Side-chain substitutions in a nanobody against a divalent cation tolerance protein

Target, a divalent cation tolerance protein (possibly one domain of it): MFSICYVTTPTMIVASTLSKILVQNRRVAACVNIVPSVTSVYEWEGELKEDTECLMIIKTQTSRVKDIIELVKANHPYDCPEIISMPMGEGYVPYLDWISQKTGSRIG
Starting nanobody, 114 residues: QVQLVESGGGLVQAGGSLRLSCAASGSIENIEYMGWYRQAPGKQRELVAAINSYKGLFYADSVKGRFTLSRDNAKNTVYLQMNSLKPEDTAVYYCNVLAEESYWGQGTQVTVSS

Predicted structure:
């Protein structure tokens, strides 16, 4: 089973740093696409807010999503960062196999 | 474990300068990111300046041209030179280091009087 996670960050330097941690250091994500500019529109304390942020689109195995949540929570500058996931539907099998290879668990 | 030692805060008149330092010590493995955040009373914490091993340097628009971030990799220390200080720069400044985990300093107060 495969999942896509969405994480927003306030700046590109935070997004790129988290991506390296997830993909290279901890190997809990196979790939992160970074959309460098998104507009986040929401209501906060009775006001309509509009922020410019970066969006991380994280491809991984569903079994690694909890690890991603914990790592992003621990390393994100916000107290309650946006971290959500969705199940991946059908995909190109060789690419899905590659995701498994990049994020496979090592139970020691 | 990693320990962060912040210094350099204090009281300064508008137009003045301060230099903050943050030294990381202890069991430091592959520091990925060092930066400064600030938080004024009643406001959200904001990233002021940061440097990482991958994408380089960041400055918030509100401080560009006035603040300069520098790093001494041999000492695992980051410096924030703050020039042309304004009352709106008044805040608690926090050092943040990402390595194996995220580490935060205790904060140092910067107060800019008009």
């Amino acid at each position: 089973m495969f999942s896509i996670c969405y994480v927003t960050t306030p700046t590109m330097i935070v997004a790129s740093t988290l991506s390296k941690i997830l993909v290279q250091n901890r190997r809990v994500a196979a790939c992160v696409n970074i959309v460098p500019s998104v507009t986040s529109v929401y209501e906060w304390e009775g006001e309509l807010k509009e922020d410019t942020e970066c969006l991380m689109i994280i491809k991984t195995q569903t079994s690694r999503v909890k690890d991603i949540i914990e790592l992003v929570k621990a390393n994100h500058p916000y107290d309650c960062p946006e971290i959500i996931s969705m199940p991946m539907g059908e995909g190109y099998v060789p690419y899905l196999d590659w995701i498994s290879q990049k994020t496979g668990s090592r139970i020691g | 474990q990693v320990q962060l030692v912040e210094s350099g805060g204090g009281l300064v008149q508008a137009g003045g300068s301060l230099r903050l330092s943050c030294a990381a010590s202890g069991s430091i493995e592959n520091i990925e990111y060092m930066g400064w955040y600030r938080q004024a009373p009643g406001k959200q914490r904001e990233l002021v300046a940061a440097i990482n091993s991958y994408k380089g340097l960041f400055y918030a628009d509100s401080v560009k041209g006035r603040f300069t971030l520098s790093r001494d990799n041999a000492k695992n220390t980051v410096y924030l030179q703050m020039n042309s200080l304004k009352p709106e720069d008044t805040a608690v400044y926090y050092c943040n280091v990402l390595a194996e985990e995220s580490y935060w300093g205790q904060g140092t107060q910067v107060t800019v009087s008009s």

Residues are numbered sequentially along each chain as shown, not by an antibody scheme. Every structure and every outcome described here is the output of a structure prediction model, not a laboratory measurement, and whether any of these designs really binds is unknown.

The site on the target consists of one helical stretch from Met12 to Arg26, a second around Lys73 to Asn75, and the loop residues Thr11 and His76 to Asp79. It mixes a greasy patch near Ile13 with polar and basic side chains such as Asn25 and Lys20. In the starting model, the nanobody's CDR1 residue Glu32 forms a salt bridge with target Lys20 and a hydrogen bond with Asn25, while Tyr33 packs against Ile13 and Thr17. In CDR2, Ala50, Asn52 and Phe58 lie on Ile13, and Asn52 also hydrogen bonds with Ser16 and Thr17. In CDR3, Leu98 and Ser102 meet Asn75. Each trial below modifies the best design so far and is compared with it.

Trial 1 combines Tyr33Met in CDR1 with Glu101Arg and Ser102Lys in CDR3. The variant scores far above the starting design and becomes the best design so far. Met33 keeps the packing on target Ile13 and Thr17, and residue 101 makes only slight contact before and after. The clearest change is at Lys102, which packs on Ala74 and Asn75 and whose side chain hydrogen bonds to the backbone of His76 and Tyr78. A long, charged side chain probably reaches this polar loop better than serine, although the three substitutions are not separated. The Glu32 salt bridge with Lys20 disappears.

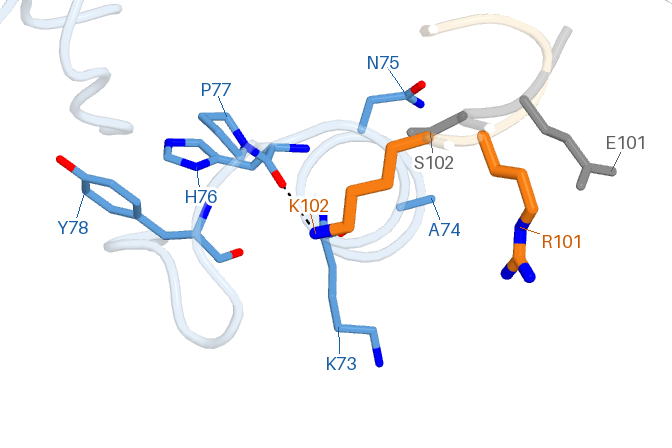
Close-up of Ser102Lys and Glu101Arg, with the old side chains gray, the new ones orange, and target residues Lys73, Ala74, Asn75, His76, Pro77 and Tyr78 blue. Each close-up shows one of several predicted models, with close polar atoms joined by dashes; a bond that most other predictions lack is treated as absent in the text.

Trial 2 makes two CDR2 substitutions, Asn52Asp and Phe58Glu. Together they are predicted to be very harmful, and the best design so far stands. Beforehand, Asn52 packs on target Ile13 and hydrogen bonds with Thr17, while Phe58 packs on Thr11 and Ile13. The model cannot place the variant reliably, so its new contacts are unknown. Two added negative charges beside a largely uncharged patch may be part of the problem.

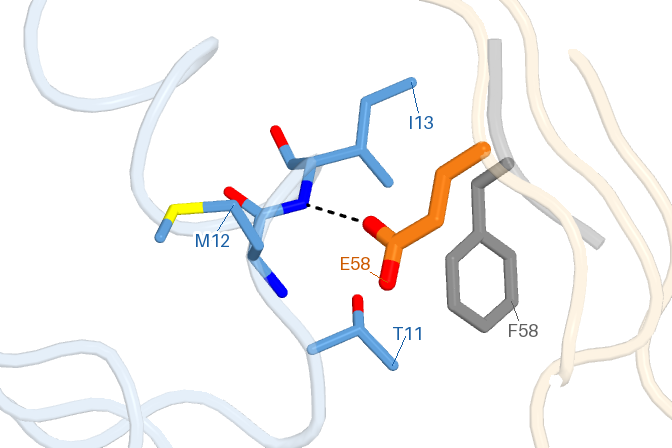
Close-up of Phe58Glu, with target residues Thr11, Met12 and Ile13.

Trial 3 tests Asn52Ser with Leu57Ile, again in CDR2. It brings a large predicted loss and is not carried forward. Asn52 has the same contacts with Ile13 and Thr17 as before, whereas Leu57 only grazes Ile13. No trustworthy placement emerges for the variant. Serine is smaller and lacks the amide of asparagine, which may weaken the hold on Thr17.

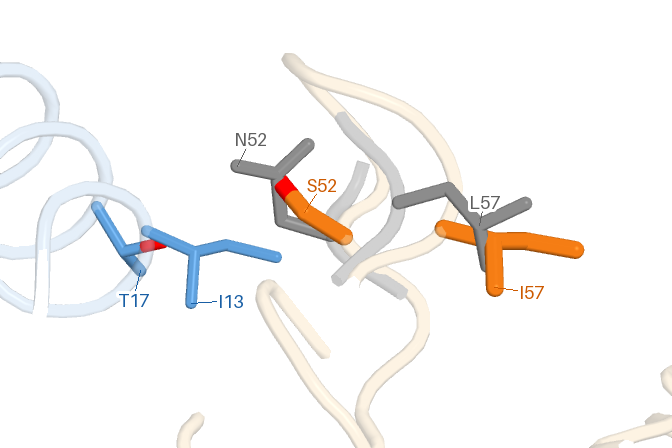
Close-up of Asn52Ser and Leu57Ile, with target residues Ile13 and Thr17.

Trial 4 joins Asn52His to Tyr54Phe, both in CDR2. The result is a far poorer predicted binder, and the best design so far is kept. Tyr54 packs on target Lys20 beforehand, and Asn52 still bonds with Thr17. The variant's own pose is too uncertain to interpret. Histidine replaces a compact amide with a bulkier ring, a plausible source of trouble, but the pair leaves the blame open.

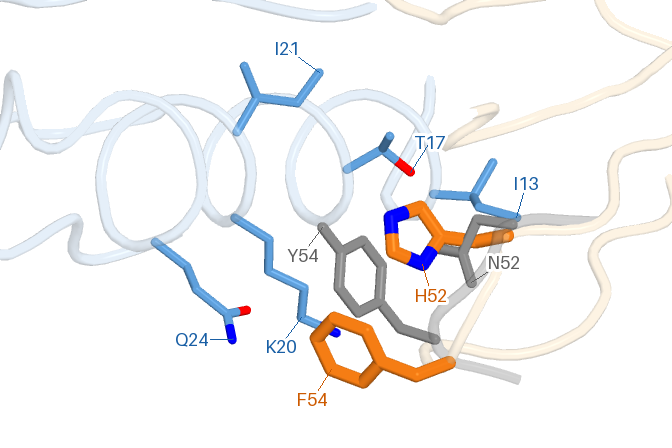
Close-up of Tyr54Phe and Asn52His, with the variant laid onto the earlier design's pose and target residues Ile13, Thr17, Lys20, Ile21 and Gln24.

Trial 5 introduces Ile51Val in CDR2 and Leu98Tyr in CDR3. This variant scores far below the best design so far, which remains in place. Residue 51 touches target Ile13 only lightly in either form. Tyr98 keeps the packing on Asn75 and adds a side-chain hydrogen bond to that residue's backbone, and Glu32 regains its salt bridge with Lys20. These contacts look favorable, so they do not explain the loss.

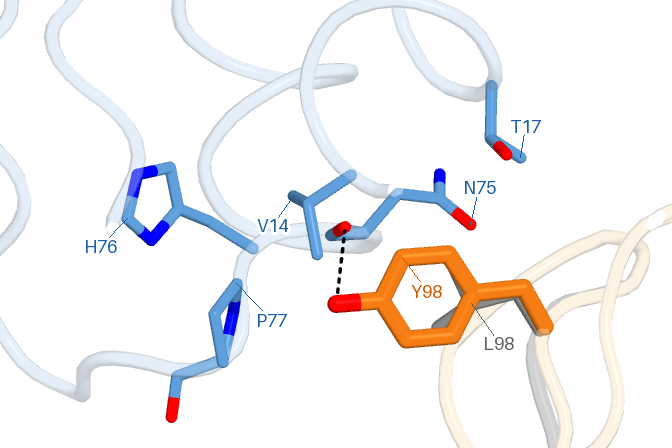
Close-up of Leu98Tyr, with target residues Val14, Thr17, Asn75, His76 and Pro77.

Trial 6 brings together Tyr54Asp and Gly56Lys in CDR2 and Lys102Ser in CDR3. It is a poorer predicted binder, and none of the three is retained. Asp54 has no steady contact where Tyr54 packed on target Lys20, and Lys56 adds little. Ser102 is left with a hydrogen bond from its backbone to Asn75, losing the side-chain bonds to His76 and Tyr78. Serine is probably too short to replace them. New bonds from Glu32 and Ser53 to Lys20 do not make up the difference.

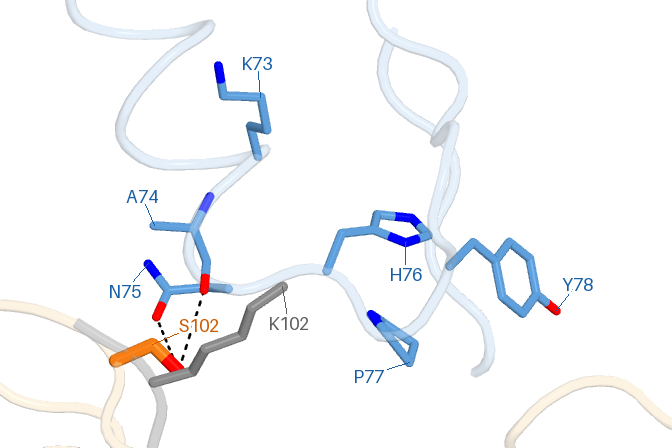
Close-up of Lys102Ser, with target residues Lys73, Ala74, Asn75, His76, Pro77 and Tyr78.

Trial 7 pairs Leu57Arg in CDR2 with Leu98Phe in CDR3. The predicted loss is large, and the best design so far is unchanged. Leu98 packs on target Asn75 beforehand, and Leu57 lies at the edge of Ile13. The model settles on no dependable pose for the variant. An added charge near Ile13 and a bulkier ring near Asn75 could each be unwelcome, and the trial cannot tell them apart.

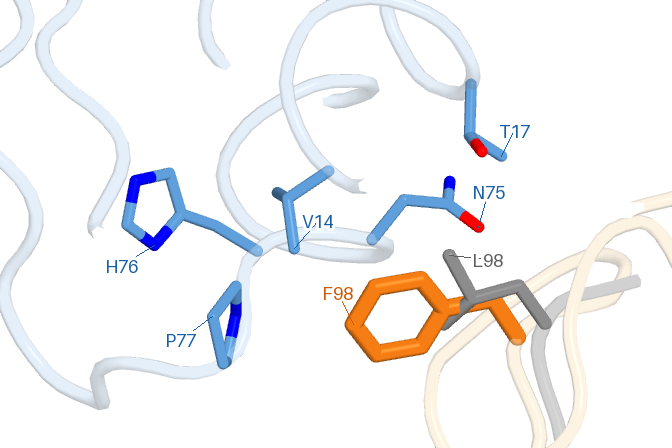
Close-up of Leu98Phe, with target residues Val14, Thr17, Asn75, His76 and Pro77.

Trial 8 applies Met33Ile in CDR1, Phe58Glu in CDR2 and Leu98Val in CDR3. The combination is predicted to be very harmful and is dropped. It alters three packing residues at once: Met33 on target Ile13 and Thr17, Phe58 on Thr11 and Ile13, and Leu98 on Asn75. The variant has no reliable placement. Losing greasy surface at several points may be too much, but no single substitution can be singled out.

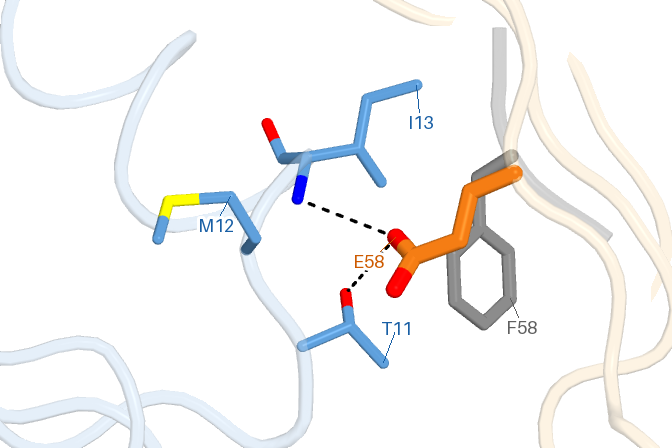
Close-up of Phe58Glu, with target residues Thr11, Met12 and Ile13.

Trial 9 sets Glu32Asp in CDR1 beside Phe58Glu, the CDR2 substitution already present in trials 2 and 8. The variant is a better predicted binder and becomes the best design so far. Asp32 keeps the packing on target Ile21 and the hydrogen bond with Asn25. Glu58 gives up Thr11 but still packs on Ile13, and its side chain hydrogen bonds to the Ile13 backbone. That polar bond may offset the lost aromatic surface. Tyr54 also gains a hydrogen bond with Asn25, and the gain belongs to the pair.

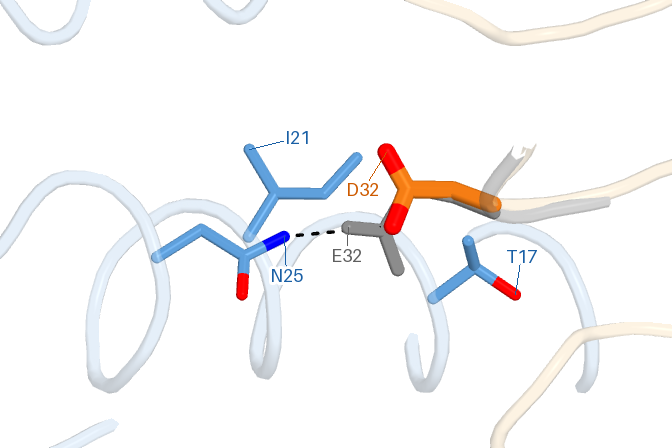
Close-up of Glu32Asp, with target residues Thr17, Ile21 and Asn25.

Trial 10 substitutes Lys55Gly in CDR2 and Glu100Gln in CDR3. There is a predicted gain, and both substitutions are carried forward. Residue 55 has no steady target contact in either form. Glu100 only brushes Asn75, and Gln100 lightly touches Arg26, Ala74 and Asn75. Such faint contacts do not account for the gain.

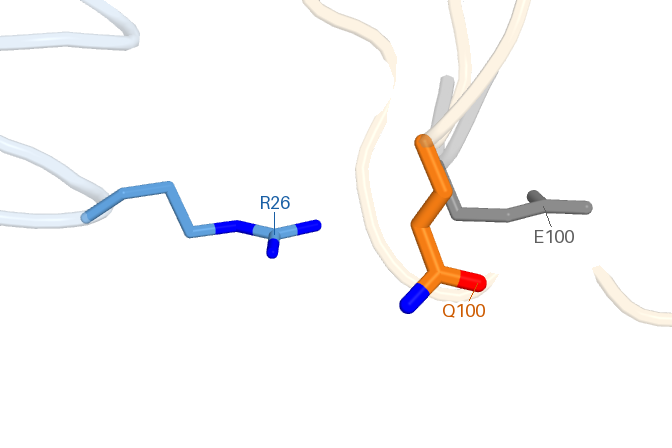
Close-up of Glu100Gln, with target residue Arg26.

Trial 11 changes Asn52 to histidine again, this time with Lys102Arg in CDR3. It scores far below the best design so far and is set aside. Asn52 hydrogen bonds with target Thr17 beforehand, and Lys102 packs on Ala74, Asn75 and His76 while bonding to the backbone of His76 and Tyr78. The variant cannot be placed with confidence. Arginine keeps the positive charge but is bulkier, so charge alone may not be enough at position 102.

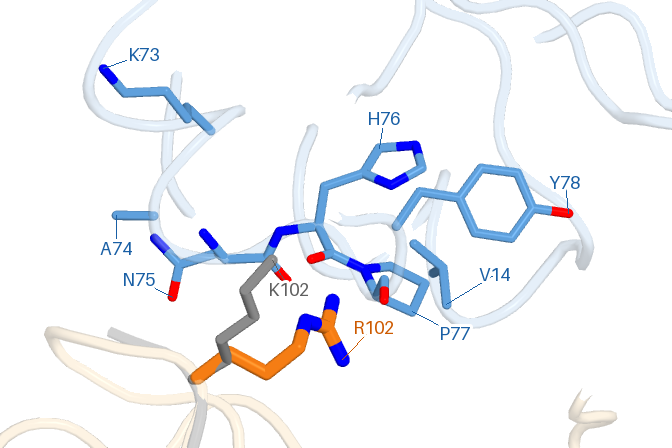
Close-up of Lys102Arg, with the variant laid onto the earlier design's pose and target residues Val14, Lys73, Ala74, Asn75, His76, Pro77 and Tyr78.

Trial 12 returns position 32 to glutamate with Asp32Glu and adds Leu98Ser in CDR3. A large predicted loss follows, and the best design so far holds. Glu32 keeps the contacts with target Ile21 and Asn25, and Ser98 still packs on Asn75. Elsewhere, Tyr54 loses its bond with Asn25, and Arg101 and Lys102 lose their packing on Ala74. The small, polar serine may support CDR3 less well than leucine.

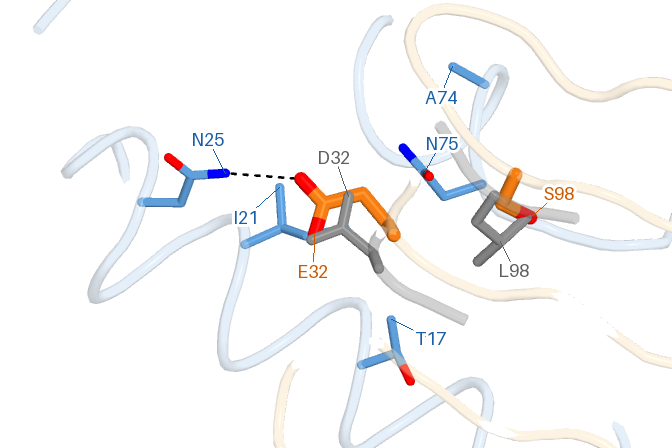
Close-up of Asp32Glu and Leu98Ser, with target residues Thr17, Ile21, Asn25, Ala74 and Asn75.

Trial 13 tries Met33Lys in CDR1 and Leu57Tyr in CDR2. The variant is a far poorer predicted binder and is not kept. Met33 packs on target Ile13 and Thr17 beforehand, while Leu57 barely meets Ile13. No firm pose is available for the variant. A positive charge is probably a poor substitute for methionine's greasy chain against Ile13, though Leu57Tyr may contribute.

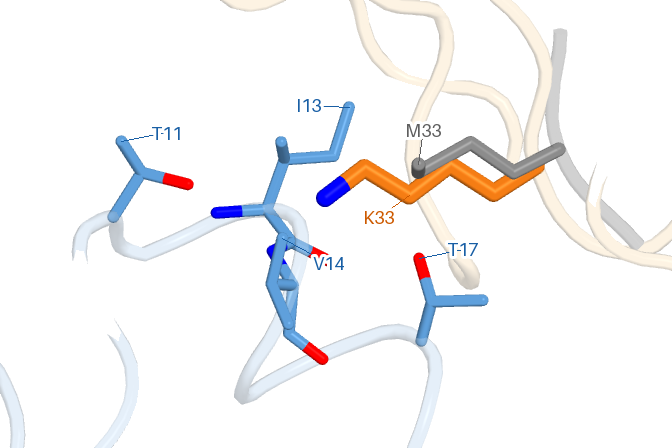
Close-up of Met33Lys, with the variant laid onto the earlier design's pose and target residues Thr11, Ile13, Val14 and Thr17.

Trial 14 makes three substitutions, Asn30Val in CDR1 and Ile51Val and Leu57Ile in CDR2. Together they are predicted to be harmless, leaving the score about the same, and the best design so far is retained. Residue 30 has no steady target contact, and residues 51 and 57 touch Ile13 lightly before and after. Exchanges between similar greasy side chains at the rim probably matter little. This also shifts suspicion in trial 3 toward Asn52Ser, and in trial 5 toward Leu98Tyr.

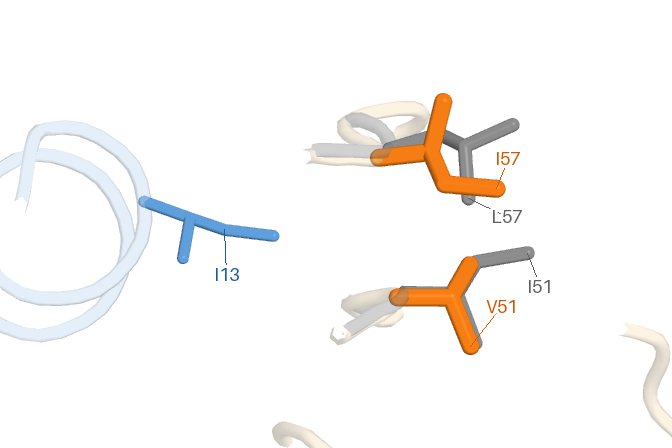
Close-up of Ile51Val and Leu57Ile, with target residue Ile13.

Trial 15 combines Asp32Tyr in CDR1 with Glu58Arg in CDR2. It is predicted to be very harmful, and neither substitution is adopted. Asp32 packs on target Ile21 and bonds with Asn25 beforehand, and Glu58 bonds to the backbone of Ile13. The variant's placement is unreliable. Both substitutions remove a negative charge and add bulk, which may suit neither spot.

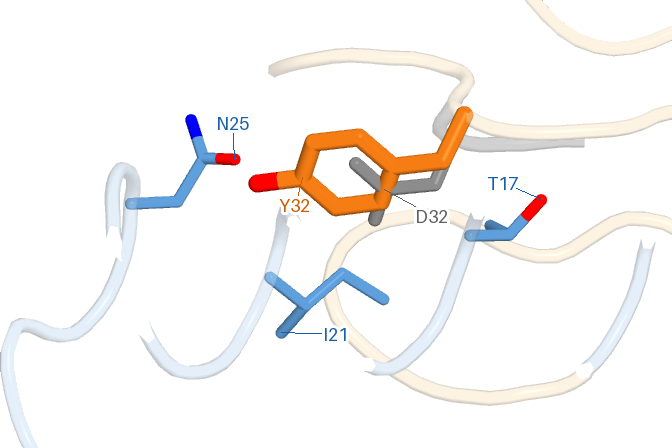
Close-up of Asp32Tyr, with target residues Thr17, Ile21 and Asn25.

Trial 16 couples Asp32Gln in CDR1 with Tyr54Asp in CDR2. The pair scores far below the best design so far, which stays as it is. Gln32 keeps the contacts with target Ile21 and Asn25, and Asp54 forms a salt bridge with Lys20. In exchange, Tyr54's packing on Lys20 and its bond with Asn25 are gone, as are the Asn52 bond with Thr17 and the Arg101 packing on Ala74. One new salt bridge probably does not repay those losses.

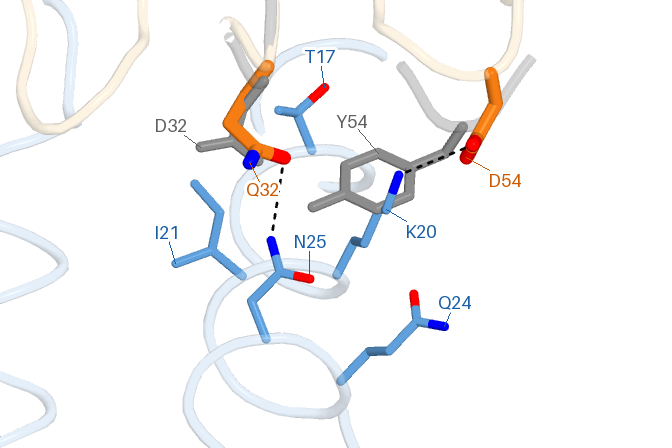
Close-up of Asp32Gln and Tyr54Asp, with target residues Thr17, Lys20, Ile21, Gln24 and Asn25.

The best design overall is therefore the one from trial 10, which carries the substitutions of trials 1, 9 and 10. It scores far above the starting design, and its predicted interface is confident.

Final design: QVQLVESGGGLVQAGGSLRLSCAASGSIENIDMMGWYRQAPGKQRELVAAINSYGGLEYADSVKGRFTLSRDNAKNTVYLQMNSLKPEDTAVYYCNVLAQRKYWGQGTQVTVSS

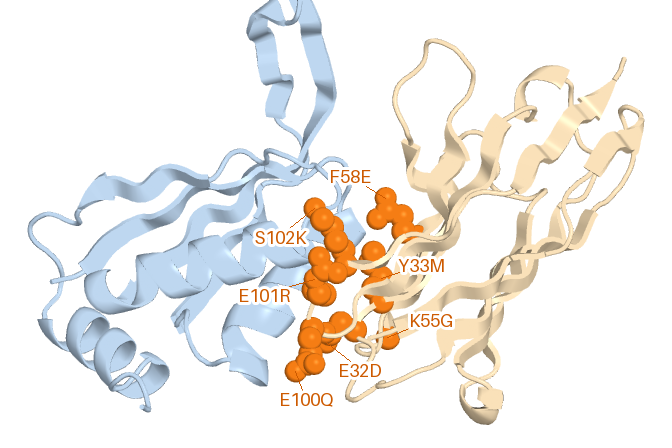
The whole final complex, with the target pale blue, the nanobody pale orange, and the side chains that differ from the start shown as orange spheres.

Taken together, the predictions favor a binder that meets the Ile13 patch with greasy side chains and the surrounding polar groups with well-placed hydrogen bonds. At position 33, they favor methionine on Ile13 and Thr17; the variants with isoleucine or lysine there fail, always alongside other substitutions. Position 52 appears to want asparagine, since every variant with aspartate, serine or histidine scores far lower, though each includes a second change. Position 98 likewise favors leucine over tyrosine, phenylalanine, valine or serine, with the same caution. At position 32, a short acid facing Ile21 and Asn25 is favored, and at position 54 a tyrosine that can both pack on Lys20 and bond with Asn25. Glutamate at position 58 can work by bonding to the Ile13 backbone, but its success depends on the substitutions around it. Lysine at position 102 appears to suit the His76 to Tyr78 loop, where the variants with serine or arginine score lower. The framework residues Leu47, on Thr11, and Tyr37 and Trp104, on Pro77, complete the interface but are never varied. The predictions advise against disturbing several of these contacts at once, and against trusting a new salt bridge or hydrogen bond to make up for lost packing.